Interviewer: The target is the type VI secretion system amidase effector protein 4 from Pseudomonadota: MAAALRSSWGTRDFGWSGTGSAPKAASGVQGIICFMNIPGFGGQGHIDLWDKDHAIGSAYWNAGTIWLWRLS

The starting nanobody, numbered sequentially along its chain, is: QVQLVESGGGSVQPGGSLRLSCVVSGYTSSNDLIGWFRQVPGKGLEWVSGIRRSGGNSYYADSVKGRFTISQDNAKNTVYLQMNSLKPEDTAMYYCAAMYFDFEYGVLEVYWGKGTQVTVSS

Backbone model:
Amino acid sequence: MAAALRSSWGTRDFGWSGTGSAPKAASGVQGIICFMNIPGFGGQGHIDLWDKDHAIGSAYWNAGTIWLWRLS
Amino acid sequence: QVQLVESGGGSVQPGGSLRLSCVVSGYTSSNDLIGWFRQVPGKGLEWVSGIRRSGGNSYYADSVKGRFTISQDNAKNTVYLQMNSLKPEDTAMYYCAAMYFDFEYGVLEVYWGKGTQVTVSS
């Protein structure tokens, strides 16, 4: 392997709220997305895979906080 | 500490098939998303497929939809990737990964296997 794979990703590359939109810089990248402060979830959240312009599995666009980490 | 061990890589001709396995040990979070990722030499990392250990929902990148199938055997703590109709562009080091997000501290952790090489030559 030319470079070590990252184990700790730290804080997000992008962040927004359910009343906003994903930053344009998030378009065209693959990543890992996390939805936090989802109404009705009692404080827990949901993690999913991001494919350029959408979450692949489930998406909670009404979440109070949405974070995205890009793969590269 | 969580550990993931991939196996099943190898060399095949275009149109061939391989089945990758990922044995997961030492970690049992109920919300774990397990994924297969790949890296072509000189290119960035991309995810290929994912599966939720609870519920069994499976997901695919557009480039592999209809050709790859992810599955799991919970009794063996193993995730599989069945790769059919392989193409030269599928050549890469394939990694199994467990993704964990700590909602209390806002931290993403990814636990990687060592990788298994897949080579599709024509």
């Amino acid at each position: 392997m030319a470079a070590a794979l990252r184990s700790s990703w730290g804080t997000r590359d992008f962040g927004w709220s359910g009343t906003g939109s994903a930053p344009k810089a998030a378009s065209g990248v693959q990543g890992i997305i996390c939805f936090m402060n989802i109404p009705g979830f009692g404080g827990q959240g949901h993690i999913d895979l991001w494919d350029k312009d959408h979450a692949i599995g489930s998406a909670y666009w009404n979440a109070g906080t949405i974070w995205l980490w890009r793969l590269s | 500490q969580v550990q993931l061990v991939e196996s099943g890589g190898g060399s095949v001709q275009p149109g061939g098939s391989l089945r990758l396995s990922c044995v997961v040990s030492g970690y049992t979070s109920s919300n774990d998303l397990i994924g297969w990722f790949r890296q072509v030499p000189g290119k960035g990392l991309e995810w290929v497929s994912g599966i939720r250990r609870s519920g069994g929902n499976s997901y695919y990148a557009d480039s592999v939809k209809g050709r790859f199938t992810i599955s799991q055997d919970n009794a063996k703590n193993t995730v599989y990737l069945q790769m059919n109709s392989l193409k030269p562009e599928d050549t890469a080091m394939y990694y199994c990964a467990a993704m964990y997000f700590d909602f209390e501290y806002g931290v993403l952790e990814v636990y990687w296997g060592k990788g298994t090489q897949v080579t599709v030559s024509s």

Designer: All structures and effects on binding here are computed predictions, not laboratory measurements.

Interviewer: What does V110->S do in the binder's CDR3?

Designer: Predicted binding is about the same, so the starting design remains the template. Both residues make a backbone hydrogen bond with target S7. Valine also rests against target W9, whereas serine hydrogen-bonds to it, apparently an even trade.

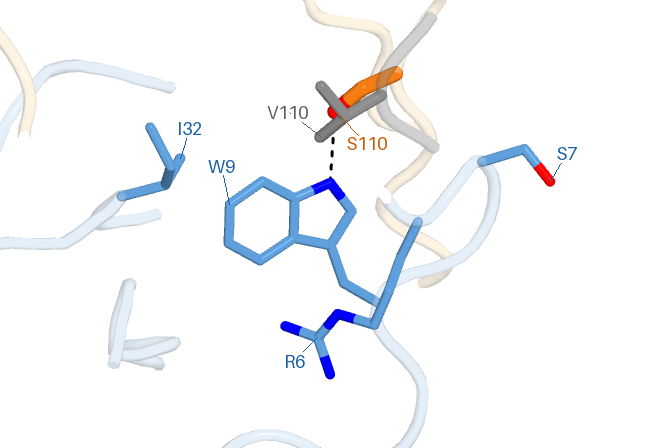
Binder V110->S beside target R6, S7, W9 and I32, with the old side chain gray, the new one orange and target residues blue. The close-ups each come from a single predicted structure, whose polar contacts are dashed; some don't hold up in repeat predictions, and the text doesn't count them.

Interviewer: What about G50->V with R52->Q, in CDR2?

Designer: The predicted effect is negative. In the template, binder G50 grazes target L49, while R52 forms a salt bridge with target D48 and hydrogen bonds with H46 and the I47 backbone. The mutant cannot be placed reliably. Losing the charge may matter, but this pair does not separate the two substitutions.

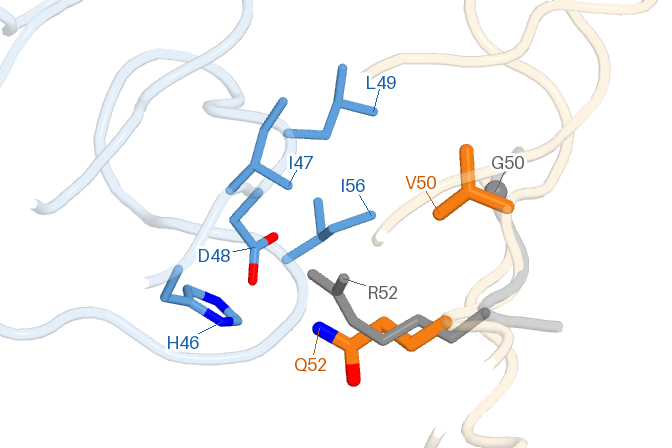
Binder G50->V and R52->Q with target H46, I47, D48, L49 and I56.

Interviewer: And L33->F, in CDR1?

Designer: Predicted binding is weaker. The leucine lies against target D48. A rigid ring may be too bulky there, though the mutant's position is too uncertain to show a cause.

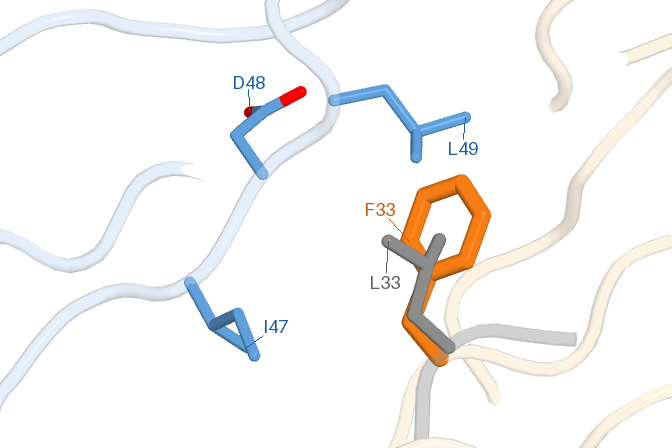
Binder L33->F near target I47, D48 and L49.

Interviewer: How does G106->S in CDR3 fare?

Designer: It is level with the template by the score and is not kept. Glycine only brushes target G10, W67 and W69, while serine settles against W67. Elsewhere, binder E109 gains a salt bridge with target R6, but binder L45 and Y95 lose target L5, so the changes may cancel.

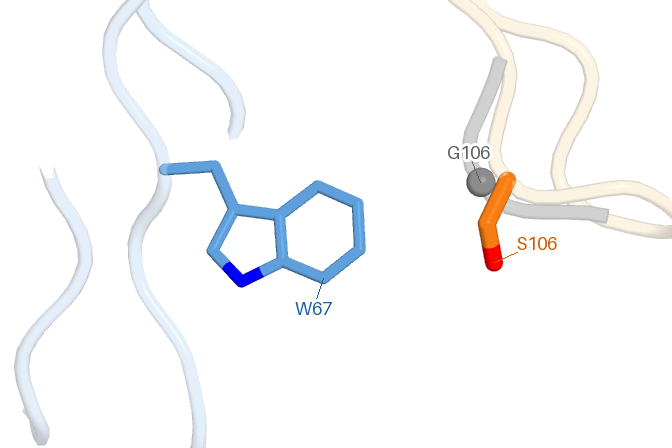
Binder G106->S beside target W67.

Interviewer: And G106->Y at the same position?

Designer: Predicted binding is stronger, and this mutant becomes the template. Tyrosine lies against both target M36 and W67, and binder F103 picks up target Q44. A large ring probably covers this hydrophobic patch in a way that glycine and serine cannot.

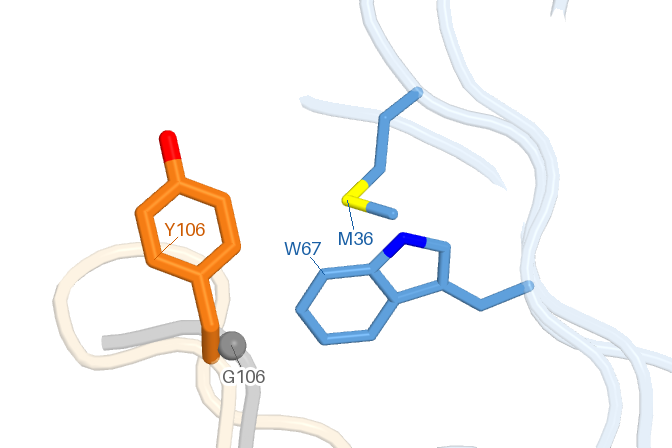
Binder G106->Y with target M36 and W67.

Interviewer: What happens with R52->T plus L108->M in CDR3?

Designer: That mutant is inferior by the score. Threonine touches target D48 and L49 but lacks arginine's salt bridge and hydrogen bonds. Methionine keeps leucine's contacts with target W9 and W69, exchanging I32 for I47, and the binder shifts. The lost polar bonds are a plausible cause, although either substitution could contribute.

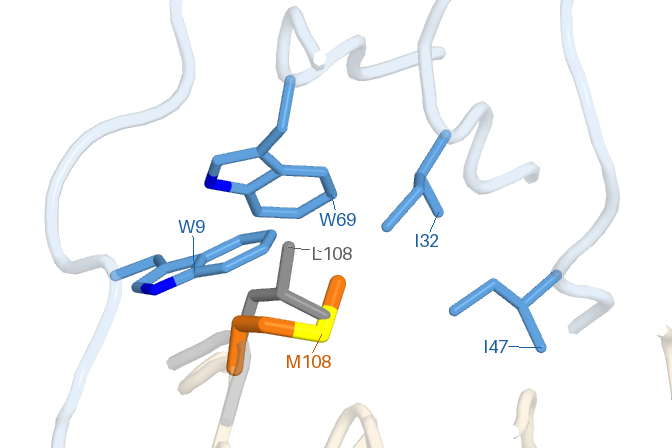
Binder L108->M among target W9, I32, I47 and W69.

Interviewer: What does F101->S do in CDR3?

Designer: It weakens predicted binding. Phenylalanine nestles among target C34, M36, W67 and W69, whereas serine hardly reaches C34 and I47. A small polar group presumably leaves these sulfur-containing and aromatic side chains poorly covered.

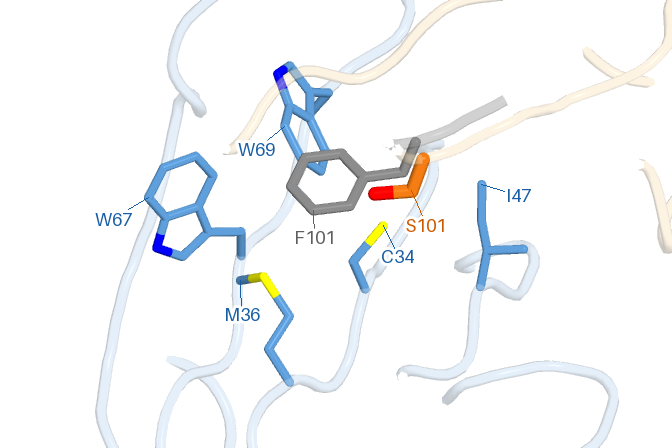
Binder F101->S with target C34, M36, I47, W67 and W69.

Interviewer: How about R52->Y?

Designer: The predicted effect is negative. Tyrosine hydrogen-bonds to target H46, D48 and the I47 backbone, so it retains all of arginine's partners. Being neutral, however, it cannot form the salt bridge, which suggests that the charge opposite D48 matters.

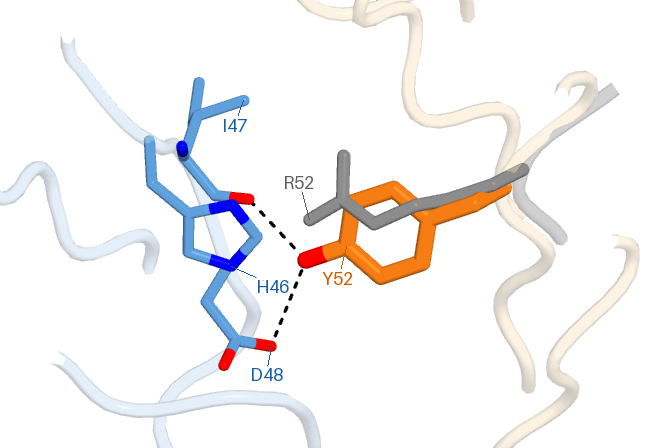
Binder R52->Y beside target H46, I47 and D48.

Interviewer: And F101->L?

Designer: Predicted binding is weaker. Leucine holds on to target C34 and M36 but misses W67 and W69, and binder F103 loses C34 and M36. Hydrophobicity alone seems insufficient without the ring's reach toward the tryptophans.

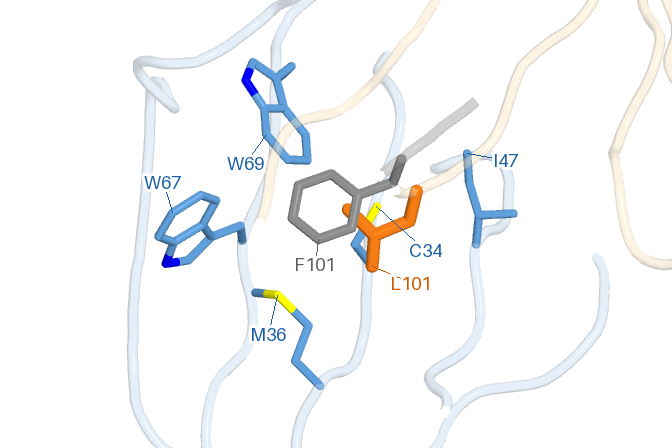
Binder F101->L with target C34, M36, I47, W67 and W69.

Interviewer: What comes of E104->Y with Y106->F, both in CDR3?

Designer: The predicted effect is neutral, and the template stays. Glutamate has no consistent partner, and its replacement only skims target Q44. Phenylalanine at 106 covers target M36 and W67 as tyrosine does, suggesting that the ring matters more than the hydroxyl.

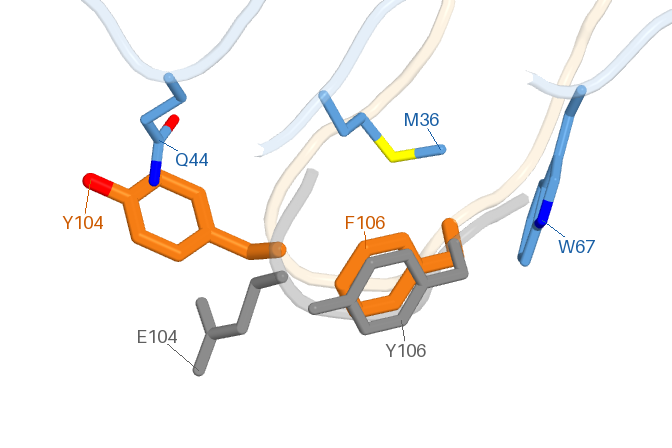
Binder E104->Y and Y106->F near target M36, Q44 and W67.

Interviewer: What does R52->Q do alone?

Designer: Predicted binding is far weaker, and no dependable bound arrangement emerges. Glutamine is shorter than arginine and cannot pair charges with target D48. As with tyrosine, removing the charge may explain the loss, although there are no new contacts to check.

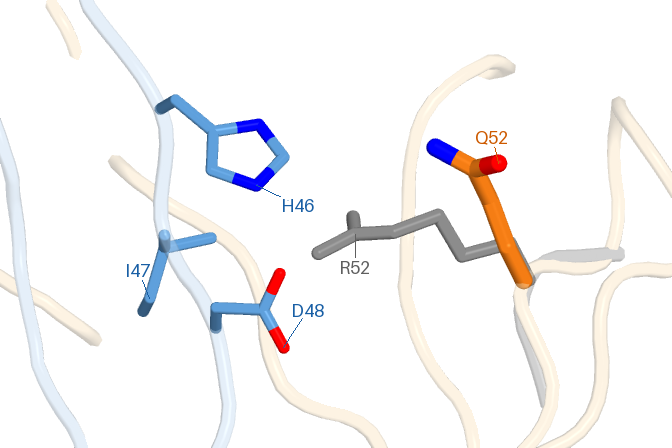
Binder R52->Q laid onto the earlier design's pose, with target H46, I47 and D48.

Interviewer: And Y106->P with E109->D, in CDR3?

Designer: The mutant is far inferior by the score, and its placement is uncertain. Proline removes the aromatic ring covering target M36 and W67 and may distort the loop. Aspartate shortens a side chain that meets target S8. Neither can be blamed individually.

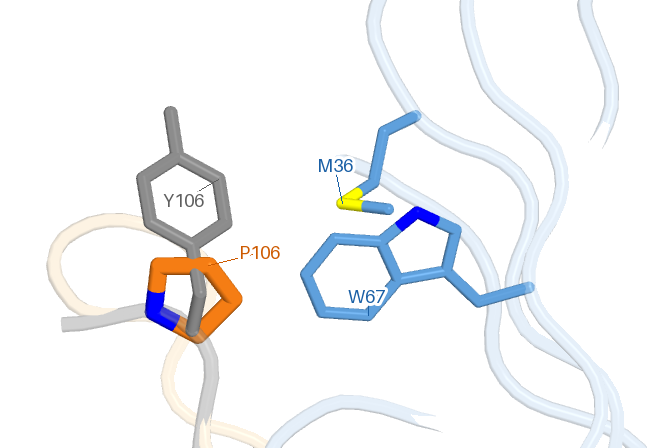
Binder Y106->P beside target M36 and W67.

Interviewer: How does L33->I fare?

Designer: Its predicted effect is negative. Isoleucine adds target I32 and L49 to the I47 and D48 contacts that leucine makes in this template. But the binder moves, and its framework W47 loses target Q30 and L49. Branching nearer the backbone may improve local contact at the expense of the wider fit.

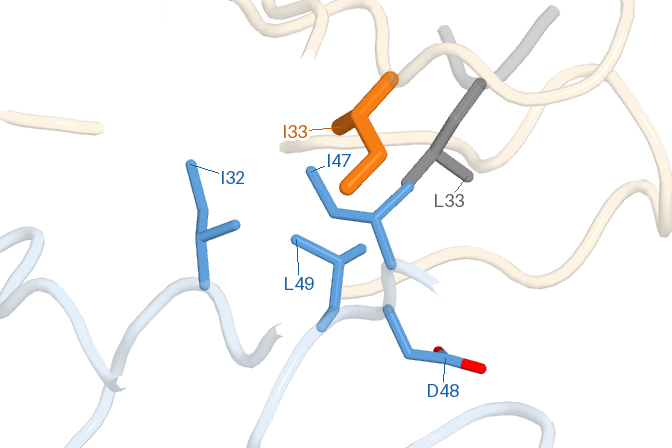
Binder L33->I among target I32, I47, D48 and L49.

Interviewer: What about G50->E with L108->R?

Designer: Predicted binding is much weaker, with no trustworthy pose. Binder G50 sits near target L49, and L108 lies among target W9, I32 and W69. Both substitutions bring charge into hydrophobic surroundings, which is probably costly, but their shares are unknown.

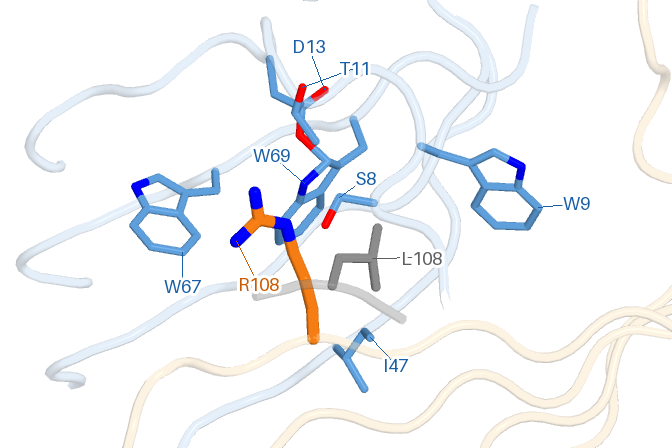
Binder L108->R with target residues including W9, D13, I47, W67 and W69.

Interviewer: And D32->A in CDR1 with F103->Y in CDR3?

Designer: This mutant is superior by the score, and both substitutions enter the template. Tyrosine keeps the ring against target C34, M36 and G45 and adds hydrogen bonds to the H46 and I47 backbone. Binder position 32 has no steady contact before or after. The new bonds may outweigh those that binder W47 loses, but a contribution from alanine cannot be excluded.

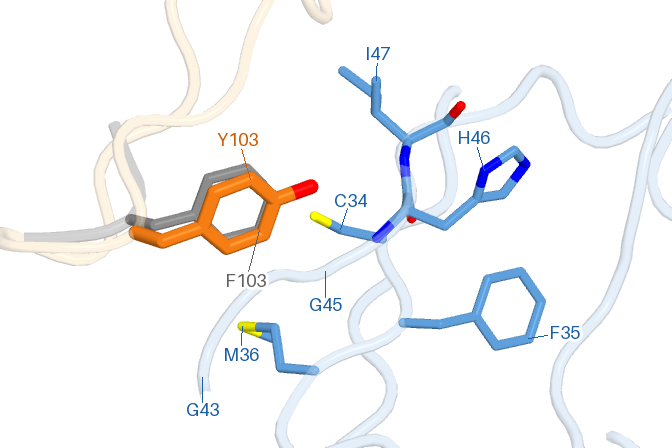
Binder F103->Y with target residues including C34, M36, G45, H46 and I47.

Interviewer: What does Y59->P do in CDR2?

Designer: Predicted binding is stronger, making this the new template. Tyrosine rests on target I56 and G57, while proline meets L49, D51 and I56 as the binder shifts. Binder L33 gains target I32 and I47, and binder F37 gains target W9, though some other framework contacts disappear. The compact, rigid residue may let the whole interface seat better.

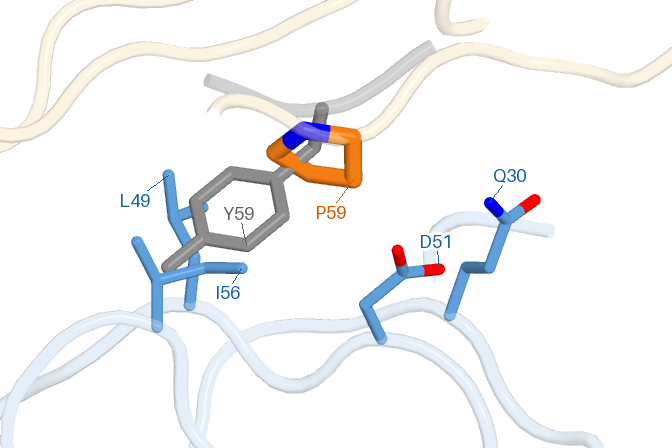
Binder Y59->P, with the old binder laid onto the new pose, near target Q30, L49, D51 and I56.

Interviewer: How about Y100->W with E109->H, in CDR3?

Designer: The predicted effect is strongly negative. In this template, binder E109 forms a salt bridge with target R6, whereas histidine merely brushes S7 and S8. Binder Y111 also loses R6. Tryptophan just grazes target I47, where tyrosine has no steady contact. Losing the hold on R6 is a likely cause, though neither substitution is isolated.

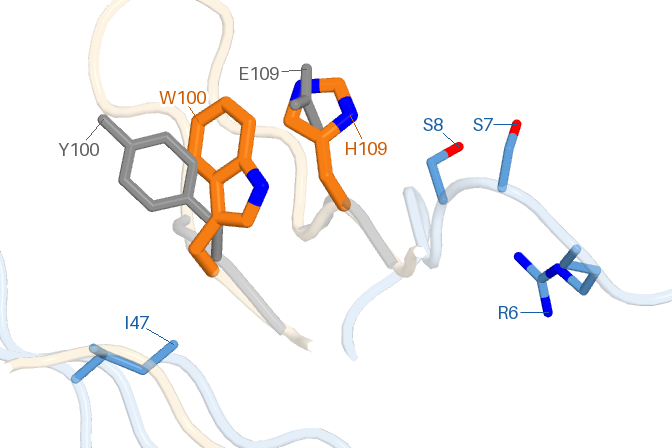
Binder Y100->W and E109->H with target R6, S7, S8 and I47.

Interviewer: And F101->L on the current template?

Designer: It is again inferior by the score. Leucine touches target C34, M36 and I47 but gives up W67 and W69, and binder Y103 loses C34 and M36. The repeated pattern suggests that phenylalanine both fills the patch and supports the neighboring ring.

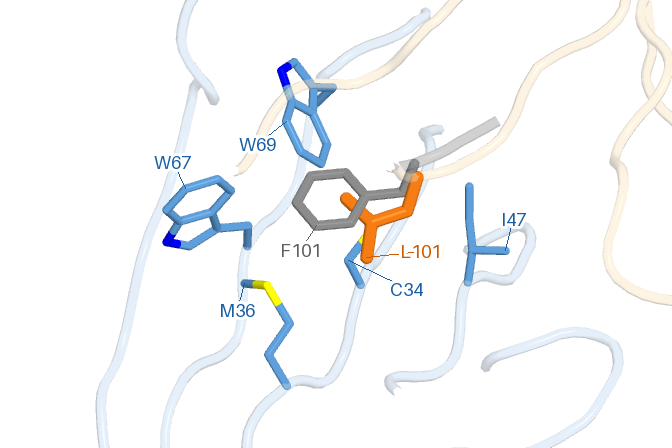
Binder F101->L among target C34, M36, I47, W67 and W69.

Interviewer: Which design is best overall?

Designer: The one carrying D32->A, Y59->P, F103->Y and G106->Y. Its predicted binding is far stronger than the starting design's, and its interface is modelled with confidence. Its sequence is: QVQLVESGGGSVQPGGSLRLSCVVSGYTSSNALIGWFRQVPGKGLEWVSGIRRSGGNSPYADSVKGRFTISQDNAKNTVYLQMNSLKPEDTAMYYCAAMYFDYEYYVLEVYWGKGTQVTVSS

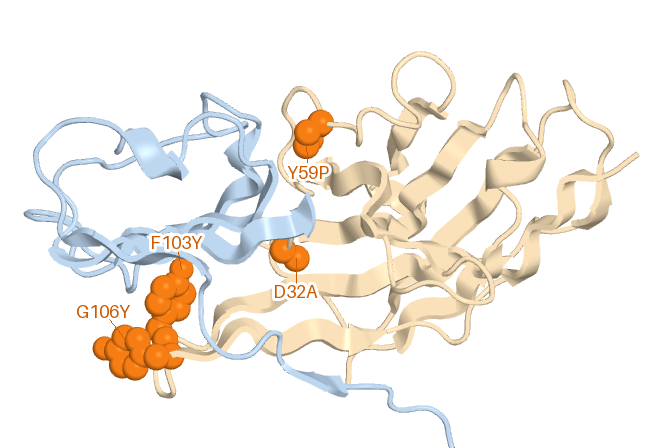
The whole final complex, with the target pale blue, the binder pale orange and side chains that differ from the start as orange spheres.

Interviewer: What does this target want from a binder?

Designer: The predictions favor aromatic CDR3 residues over the hydrophobic patch of target C34, M36, W67 and W69. In the binder, that means F101, a ring at 106, and probably tyrosine at 103, where it can also bond to the target backbone. They favor charge pairing too, with binder R52 opposite target D48 and, less certainly, binder E109 opposite target R6.

Binder L33 and P59 suit the surface around target L49. Binder L108, V110 and W112 make backbone hydrogen bonds with target W9, S7 and L5, respectively, and position 110 tolerates serine. The predictions disfavor smaller side chains at 101, neutral replacements at 52, and phenylalanine or isoleucine at 33. On the evidence of paired substitutions only, they also argue against proline at 106 and charges at 50 and 108.